The surface covered by this nanobody was a stretch of β-sheet and its adjoining loops, with hydrophobic side chains among charged ones, on a thioesterase domain-containing protein from Eubacteriales. All structures and effects were computed rather than measured, each effect reflecting an assessment of the predicted interface.

Target sequence: MASCSKDYSDLLEQVNSGAFFGPSSGVKVTAIRQHEAEGVLEVRKDTYNPLGVIHGGALFTLADTVTGTAAYTIGDRPCVTLDSSMQFLAAARGDKVFCVATPKKIGRTIVVYDVALTDGEERLVASGTFTFFVK

Starting nanobody: EVQLVESGGGLVQPGGSLTLSCAASGSLIYVTLIAWYRQAPGKKRELVAGIRIFGKTDYMDSVKGRFTISRDNAKNSVYLQMNSLRAEDTAVYYCAARIKVDDAEYDYWGQGTLVTVSS

Backbone model:
């Protein structure tokens, strides 16, 4: 059987459609590759906290959605999140925040992902690590 | 802090090929731009090729079609494939990384690797 690049167009459509928390929060997955994913948060009036800074929860939702999508590609099934942490390094500028998730370690039972969030000027806004249990 | 180590330089005949590698000590997804620069003796350092966090590439005119920059985030590495090498490509090649945070930019440089194109 010939080995070919996986087609993730169905997964992409699925994670971006419907009434899921991510899409309803302004999050869209923009690319899926084997073990990696990218996404964007479209900033709206309700994305800001009362101080006029993009809500940390919205940034976390972006990271969680993108990283979870990337992790799905490991076994073509959802992985269970064991732990996550994020550092919010700077205020995002503009109306979009971009995210990339890439594996740090793919083990037999434990998978670790790095995640980075950047604004439209390519400034690092946040970074983090997600750990998953592979069933 | 990001440490960068270049490899793959050497002596090659005109028309030949080399692949340069740049290994980073940490994740490259935090880096806004990774670029290869080169400096020939007595010449100014010049940008050869760059690749942005989401894959957009840029090349100096004289290397377009001959050089290809690529990145492998899982291996924390960036590569420069150099084909159809010419004597004018002889230089020390440096890998550089830029991180932007707020109003600050942080640049990190490797030690360089020598490429010599000669008969």
């Amino acid at each position: 059987m010939a080995s070919c690049s996986k087609d993730y167009s169905d997964l992409l459509e699925q994670v971006n459609s419907g009434a899921f928390f991510g899409p309803s929060s302004g999050v869209k997955v923009t690319a899926i590759r084997q073990h990696e994913a990218e996404g964007v948060l479209e900033v709206r009036k309700d994305t800001y906290n009362p101080l006029g800074v993009i809500h940390g929860g919205a940034l976390f939702t972006l990271a969680d959605t993108v990283t979870g999508t990337a992790a799905y590609t490991i076994g073509d099934r959802p992985c269970v999140t064991l732990d996550s942490s994020m550092q919010f390094l700077a205020a995002a500028r503009g109306d979009k925040v971009f995210c990339v998730a890439t594996p740090k370690k793919i083990g037999r039972t434990i998978v670790v992902y790095d995640v980075a969030l950047t604004d439209g000027e390519e400034r690092l806004v946040a970074s983090g690590t997600f750990t998953f249990f592979v069933k | 802090e990001v440490q960068l180590v270049e490899s793959g330089g050497g002596l090659v005949q005109p028309g030949g090929s080399l692949t340069l590698s740049c290994a980073a000590s940490g994740s490259l997804i935090y880096v806004t731009l990774i670029a290869w620069y080169r400096q020939a003796p007595g010449k100014k350092r010049e940008l050869v090729a760059g690749i942005r966090i989401f894959g957009k590439t840029d090349y100096m005119d004289s290397v377009k079609g001959r050089f290809t920059i690529s990145r492998d985030n899982a291996k924390n590495s960036v590569y420069l494939q150099m084909n159809s090498l010419r004597a004018e490509d002889t230089a020390v090649y440096y890998c550089a990384a830029r991180i932007k945070v707020d109003d600050a930019e942080y640049d990190y440089w490797g030690q360089g690797t020598l490429v010599t194109v000669s008969s």

In the binder's CDR1, Ile29 lay on the target's sheet around Val100 and Ala116, Tyr30 reached target Leu124, and Thr32 touched target Glu122. In CDR2, Arg52 paired with that glutamate, while Ile53 and Phe54 covered target Val100. In CDR3, Lys100 made a main-chain hydrogen bond with target Leu124, and Asp102 and Asp103 formed salt bridges with target Arg93. This design was the first template, the best sequence so far, on which variants were built.

F54W/K100R was predicted to impair binding. In the template, Phe54 rested on target Glu38, Phe98, Cys99 and Val100, and Lys100 lay against target Arg123. Both replacements were larger, but the variant could not be placed reliably, so contacts did not explain the loss.

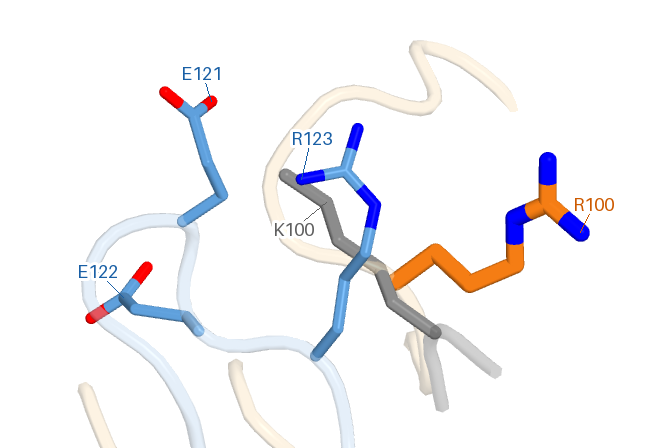
K100R overlaid on the template pose near target Glu121, Glu122 and Arg123, with the old side chain gray, the new one orange and target residues blue. Dashes in these pictures mark polar contacts in a single prediction; only those that persist from model to model count as bonds in the text.

R52G/R98L/V101I gave a predicted loss. Glycine removed the side chain that paired with target Glu122, a possible cost. Binder Arg98 had made no lasting contact, and Val101 had only grazed the target. The new binding geometry was uncertain.

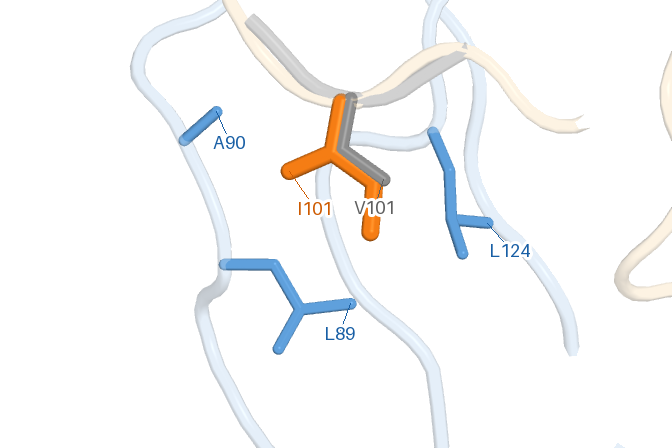
V101I beside target Leu89, Ala90 and Leu124.

With V101I/D102G, predicted affinity increased greatly, and this variant became the template. Ile101, one carbon larger than valine, settled against target Leu89 and Leu124. Gly102 gave up the salt bridge to target Arg93 but kept the backbone hydrogen bond to target Arg123. Better hydrophobic packing and a more accommodating loop may both have helped, although neither substitution was tested alone.

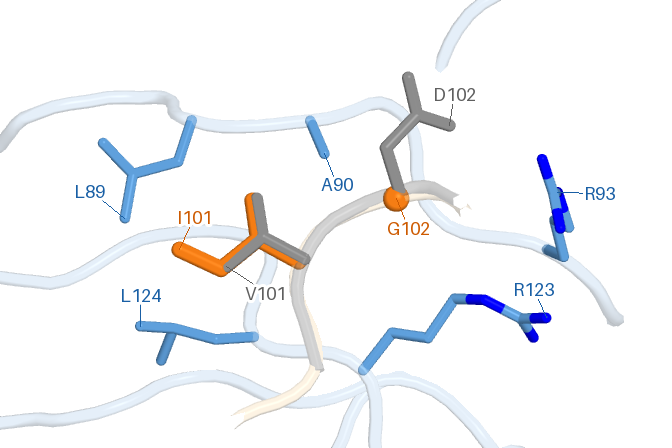
V101I/D102G with target Leu89, Ala90, Arg93, Arg123 and Leu124.

S27K/F54Y/D103W was strongly disfavored by the calculation. Tryptophan could not replace the salt bridge from binder Asp103 to target Arg93, and tyrosine added a hydroxyl to a ring already lying against the sheet. Binder Ser27 had made only glancing contact. No dependable pose emerged to separate these effects.

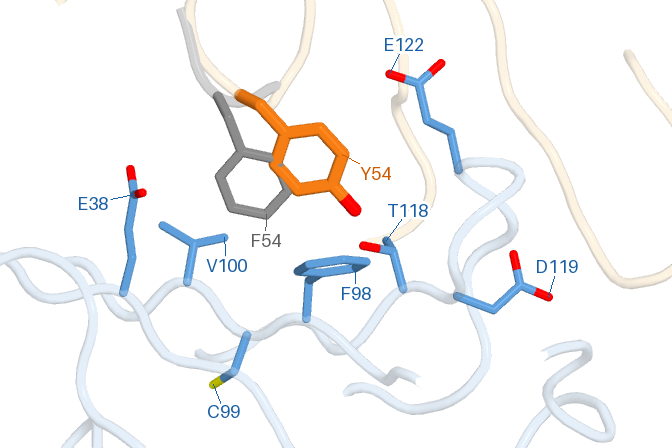
F54Y overlaid on the template pose near target Glu38, Phe98 and Val100.

F54I/D103E produced a large predicted loss. Isoleucine removed the aromatic ring beside target Phe98, while glutamate lengthened the acidic side chain facing target Arg93. Keeping hydrophobicity and charge was apparently not enough, though the new contacts were unresolved.

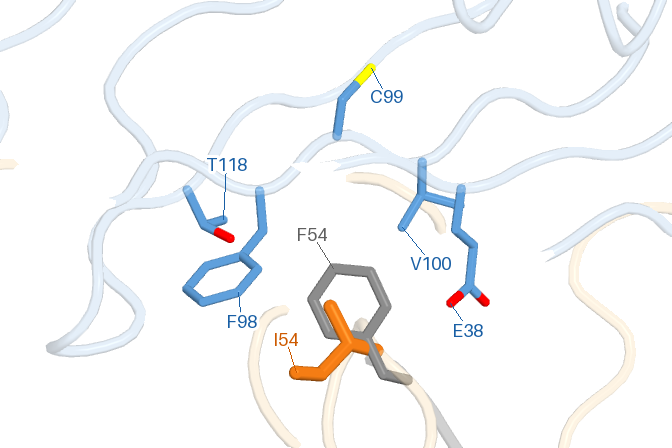
F54I beside target Glu38, Phe98 and Val100.

Y30L/K100Q was predicted to impair binding severely. Tyr30 had spanned target Ala116, Leu124 and Ser127, and Lys100 had hydrogen-bonded to the backbone of target Glu121. Leucine may have covered too little of the sheet, but the model gave no trustworthy placement to confirm this.

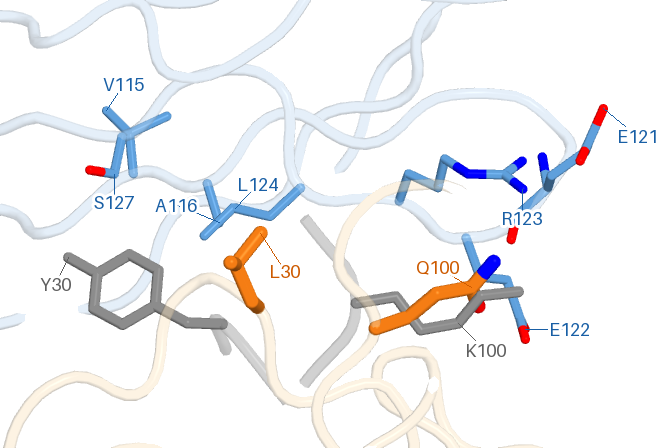
Y30L/K100Q overlaid on the template pose near target Ala116, Glu121 and Leu124.

For S27R/I29F, predicted affinity decreased sharply. Ser27 had only brushed the target, whereas Ile29 had nestled among target Val100, Thr102, Asp114, Val115 and Ala116. A phenyl ring was plausibly too bulky there, although the variant's orientation remained unclear.

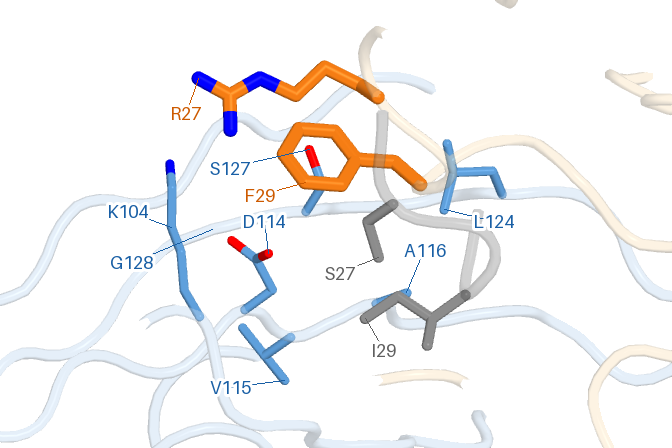
S27R/I29F overlaid on the template pose near target Lys104, Asp114 and Ala116.

R52K/K100E/I101F was heavily disfavored by the calculation. It shortened the partner of target Glu122, reversed the charge beside target Arg123, and put a ring where isoleucine had met target Leu89 and Leu124. No reliable complex resulted, and any relief of repulsion with Arg123 was evidently insufficient.

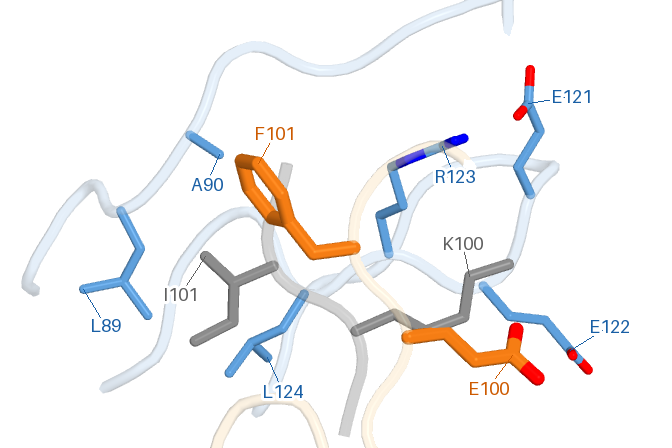
K100E/I101F overlaid on the template pose near target Leu89, Arg123 and Leu124.

S27G/Y30D brought a large predicted loss. Aspartate put a small, charged group where tyrosine had covered target Ala116 and Leu124, probably a poor match for nonpolar surface. Glycine may also have loosened CDR1. The pose was too uncertain to check either idea.

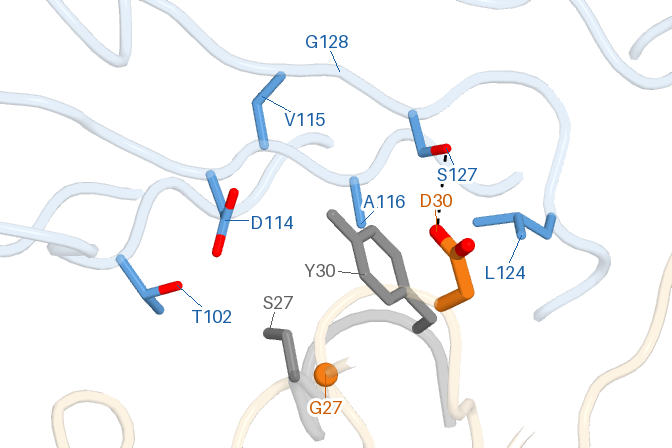
S27G/Y30D with target Thr102, Asp114, Ala116 and Leu124.

S27R/F54R/K100R was predicted to improve binding, and all three substitutions entered the template. Unlike serine, Arg27 reached a salt bridge with target Asp114 and a hydrogen bond to the backbone of target Pro103. Arg54 kept the contact with target Phe98 and traded phenylalanine's other contacts for a salt bridge with target Glu122. Arg100 reproduced lysine's interactions, and binder Ile29 additionally touched target Ala101. The new charge pairs were a likely source of the gain, but their shares were unknown.

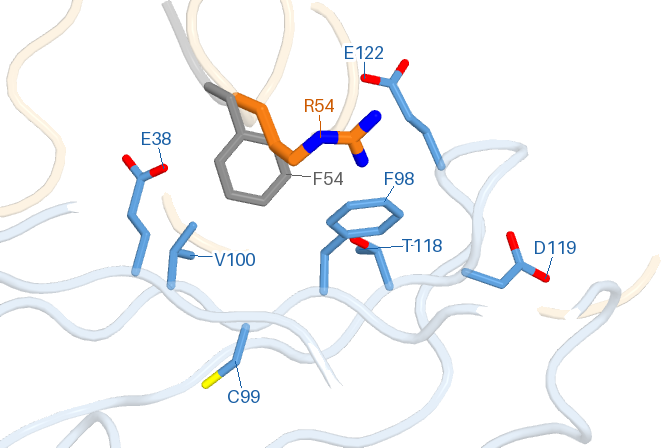
F54R beside target Glu38, Phe98, Val100 and Glu122.

R100D/I101F decreased predicted affinity. Asp100 kept the main-chain bond to target Leu124 and removed the like-charge pairing with target Arg123, but lost the hydrogen bond to target Glu121. Phe101 held target Leu89 without Leu124, suggesting a poorer fit than isoleucine. Binder Thr32 also left target Glu122.

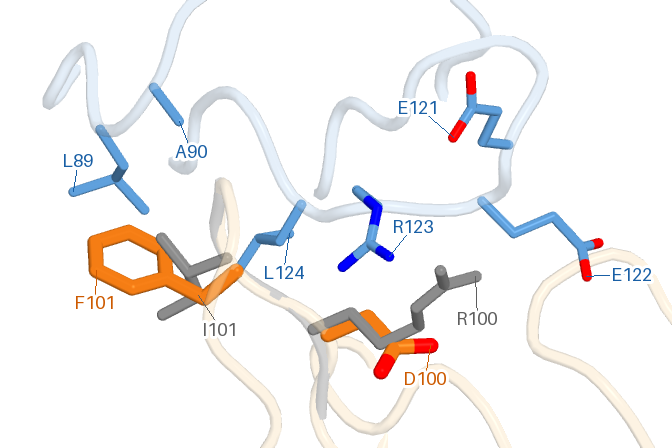
R100D/I101F with target Leu89, Glu121, Arg123 and Leu124.

R27K/R54I was disfavored by the calculation. Lys27 still paired with target Asp114, but lost the bond to target Pro103 and sat near the positive charge of target Lys104. Ile54 merely skimmed the sheet and could not pair with target Glu122. Either change could have accounted for the loss.

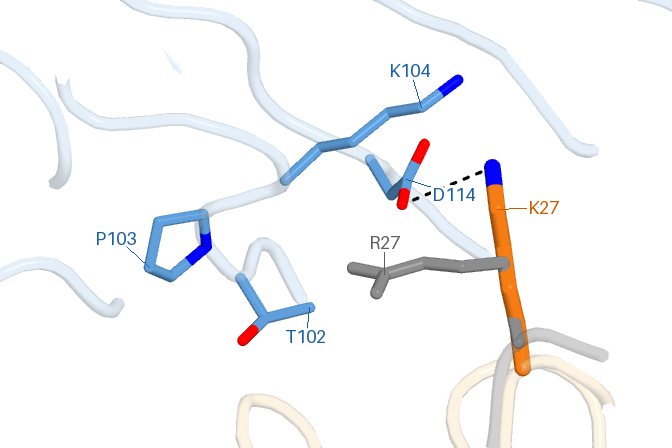
R27K beside target Pro103, Lys104 and Asp114.

I29Y/R54E/D103L was predicted to impair binding greatly. The variant had no well-defined pose, but the template suggested three liabilities: a large ring in the snug site of binder Ile29, a negative charge facing target Glu122, and no acidic partner for target Arg93.

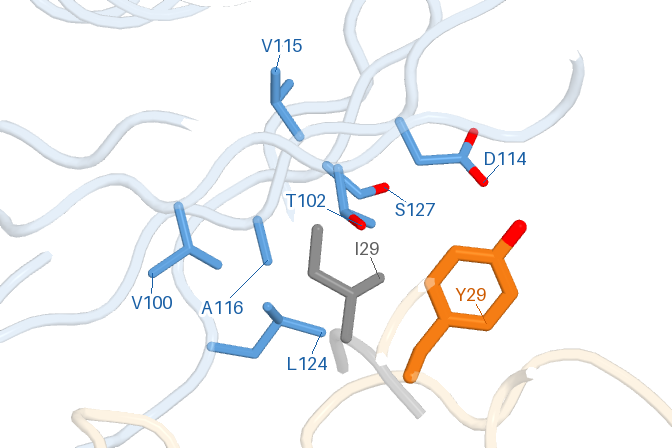
I29Y overlaid on the template pose near target Val100, Thr102 and Ala116.

T32N/G102Q led to a predicted loss. Binder Asn32, Tyr30 and Arg54 gained hydrogen bonds to the target backbone at Glu122, Gly128 and Asp119, respectively. However, Gln102 lost glycine's bond to target Arg123, and binder Ile29, Arg54 and Arg100 lost their respective links to target Ala101, Glu122 and Glu121. The new hydrogen bonds apparently did not repay the disruption.

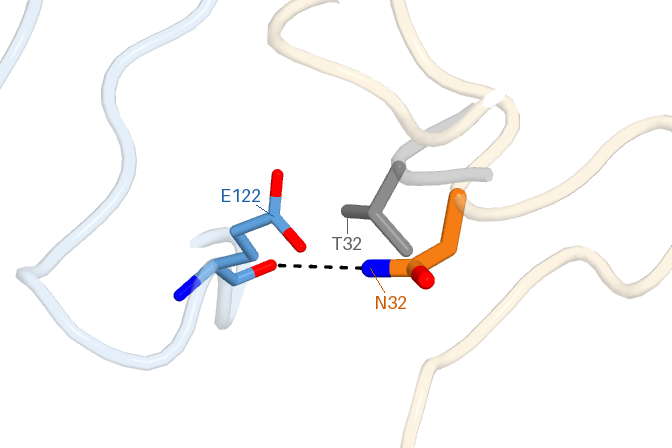
T32N beside target Glu122.

With Y30L/R100Y, predicted affinity decreased. Leu30 retained target Leu124 but not Ala116 or Ser127, consistent with its smaller surface. Tyr100 preserved the main-chain bond to target Leu124 while losing the bond to target Glu121. Binder Arg27 also lost its bond to target Pro103.

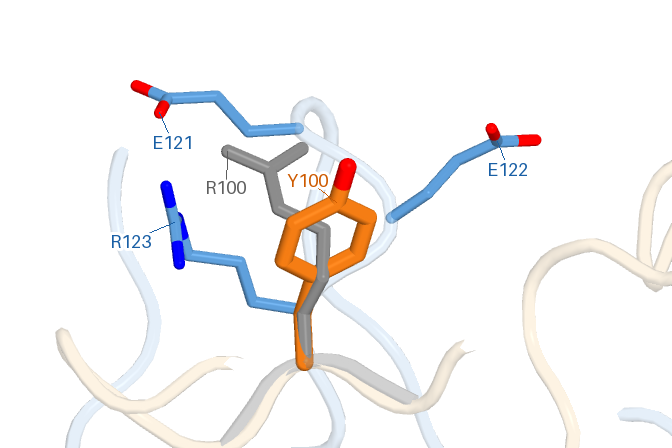
R100Y beside target Glu121, Glu122 and Arg123.

L33F/R52T gave a predicted gain and became the template. Thr52 stayed against target Glu122 and replaced the salt bridge with a hydrogen bond, while binder Thr32 lost contact with that residue. Because binder Arg54 already paired with this glutamate, a small neutral partner may have eased the crowding of positive charges. Neither leucine nor phenylalanine at binder position 33 touched the target consistently, but an indirect contribution remained possible.

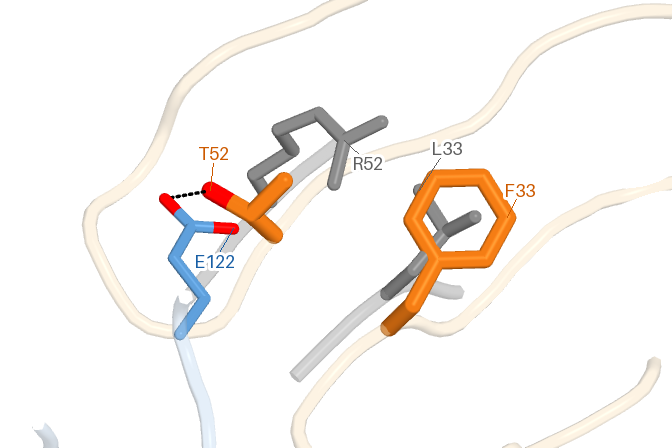
L33F/R52T with target Glu122.

Y30L/R100Q caused a steep decrease in predicted affinity. In this template Tyr30 both covered its patch and hydrogen-bonded to the backbone of target Gly128, whereas Leu30 scarcely reached target Leu124 and Ser127. Gln100 kept the contacts with target Arg123 and Leu124. Binder Arg27, Ile29 and Ala74 lost interactions along target Ala101 to Pro103, suggesting that the binder had shifted on the sheet.

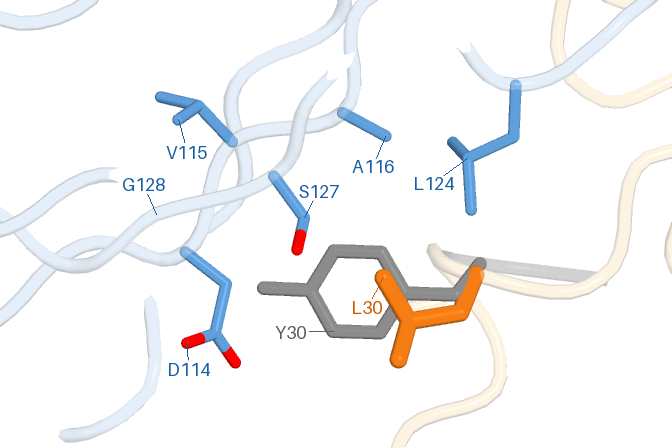
Y30L beside target Ala116, Leu124, Ser127 and Gly128.

Y30R/R54L was strongly disfavored by the calculation. Arginine replaced the ring over target Ala116 and Leu124 with a flexible, charged chain, and leucine removed the salt bridge to target Glu122. Both were plausible costs, although no convincing bound arrangement was found.

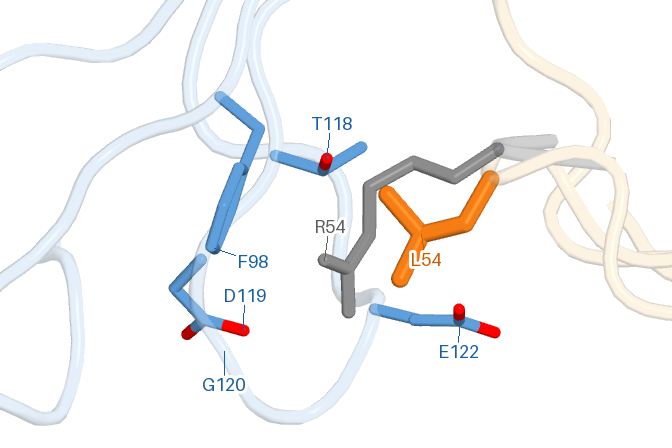
R54L overlaid on the template pose near target Phe98, Thr118 and Glu122.

The best design overall carried S27R/L33F/R52T/F54R/K100R/V101I/D102G. It showed a large predicted gain over the start, with a confidently modelled interface.

Final nanobody: EVQLVESGGGLVQPGGSLTLSCAASGRLIYVTFIAWYRQAPGKKRELVAGITIRGKTDYMDSVKGRFTISRDNAKNSVYLQMNSLRAEDTAVYYCAARIRIGDAEYDYWGQGTLVTVSS

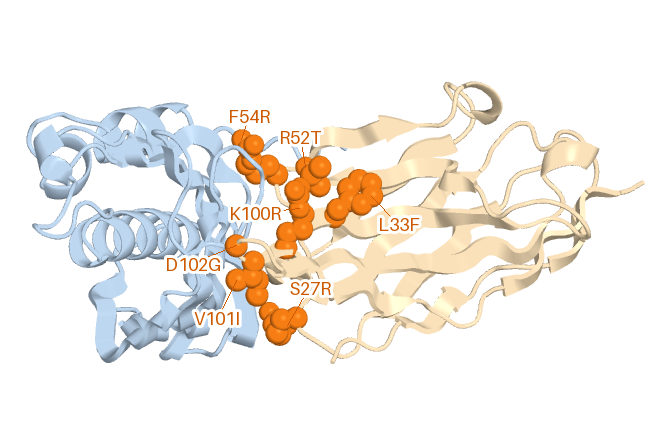
The final complex, with the target pale blue, the binder pale orange and side chains that differ from the start as orange spheres.

The predictions favored a hydrophobic center ringed by polar partners, although substitutions always came in groups and individual preferences were therefore inferred. In the binder, that center consisted of branched aliphatic side chains at positions 29 and 53 over target Val100, tyrosine at 30 across target Ala116, Leu124 and Ser127, and isoleucine at 101 against target Leu89 and Leu124.

Around it, the favored binder had Arg27 for target Asp114, Arg54 and a small polar Thr52 for target Glu122, and Asp103 for target Arg93. CDR3 held target Leu124 and Arg123 through its backbone, with a long basic residue at 100 and glycine at 102. The calculation disfavored every variant that put a ring at binder position 29 or 101, replaced Tyr30 or Asp103, removed the positive charge at 100, or exchanged Arg54 for an aliphatic or acidic residue.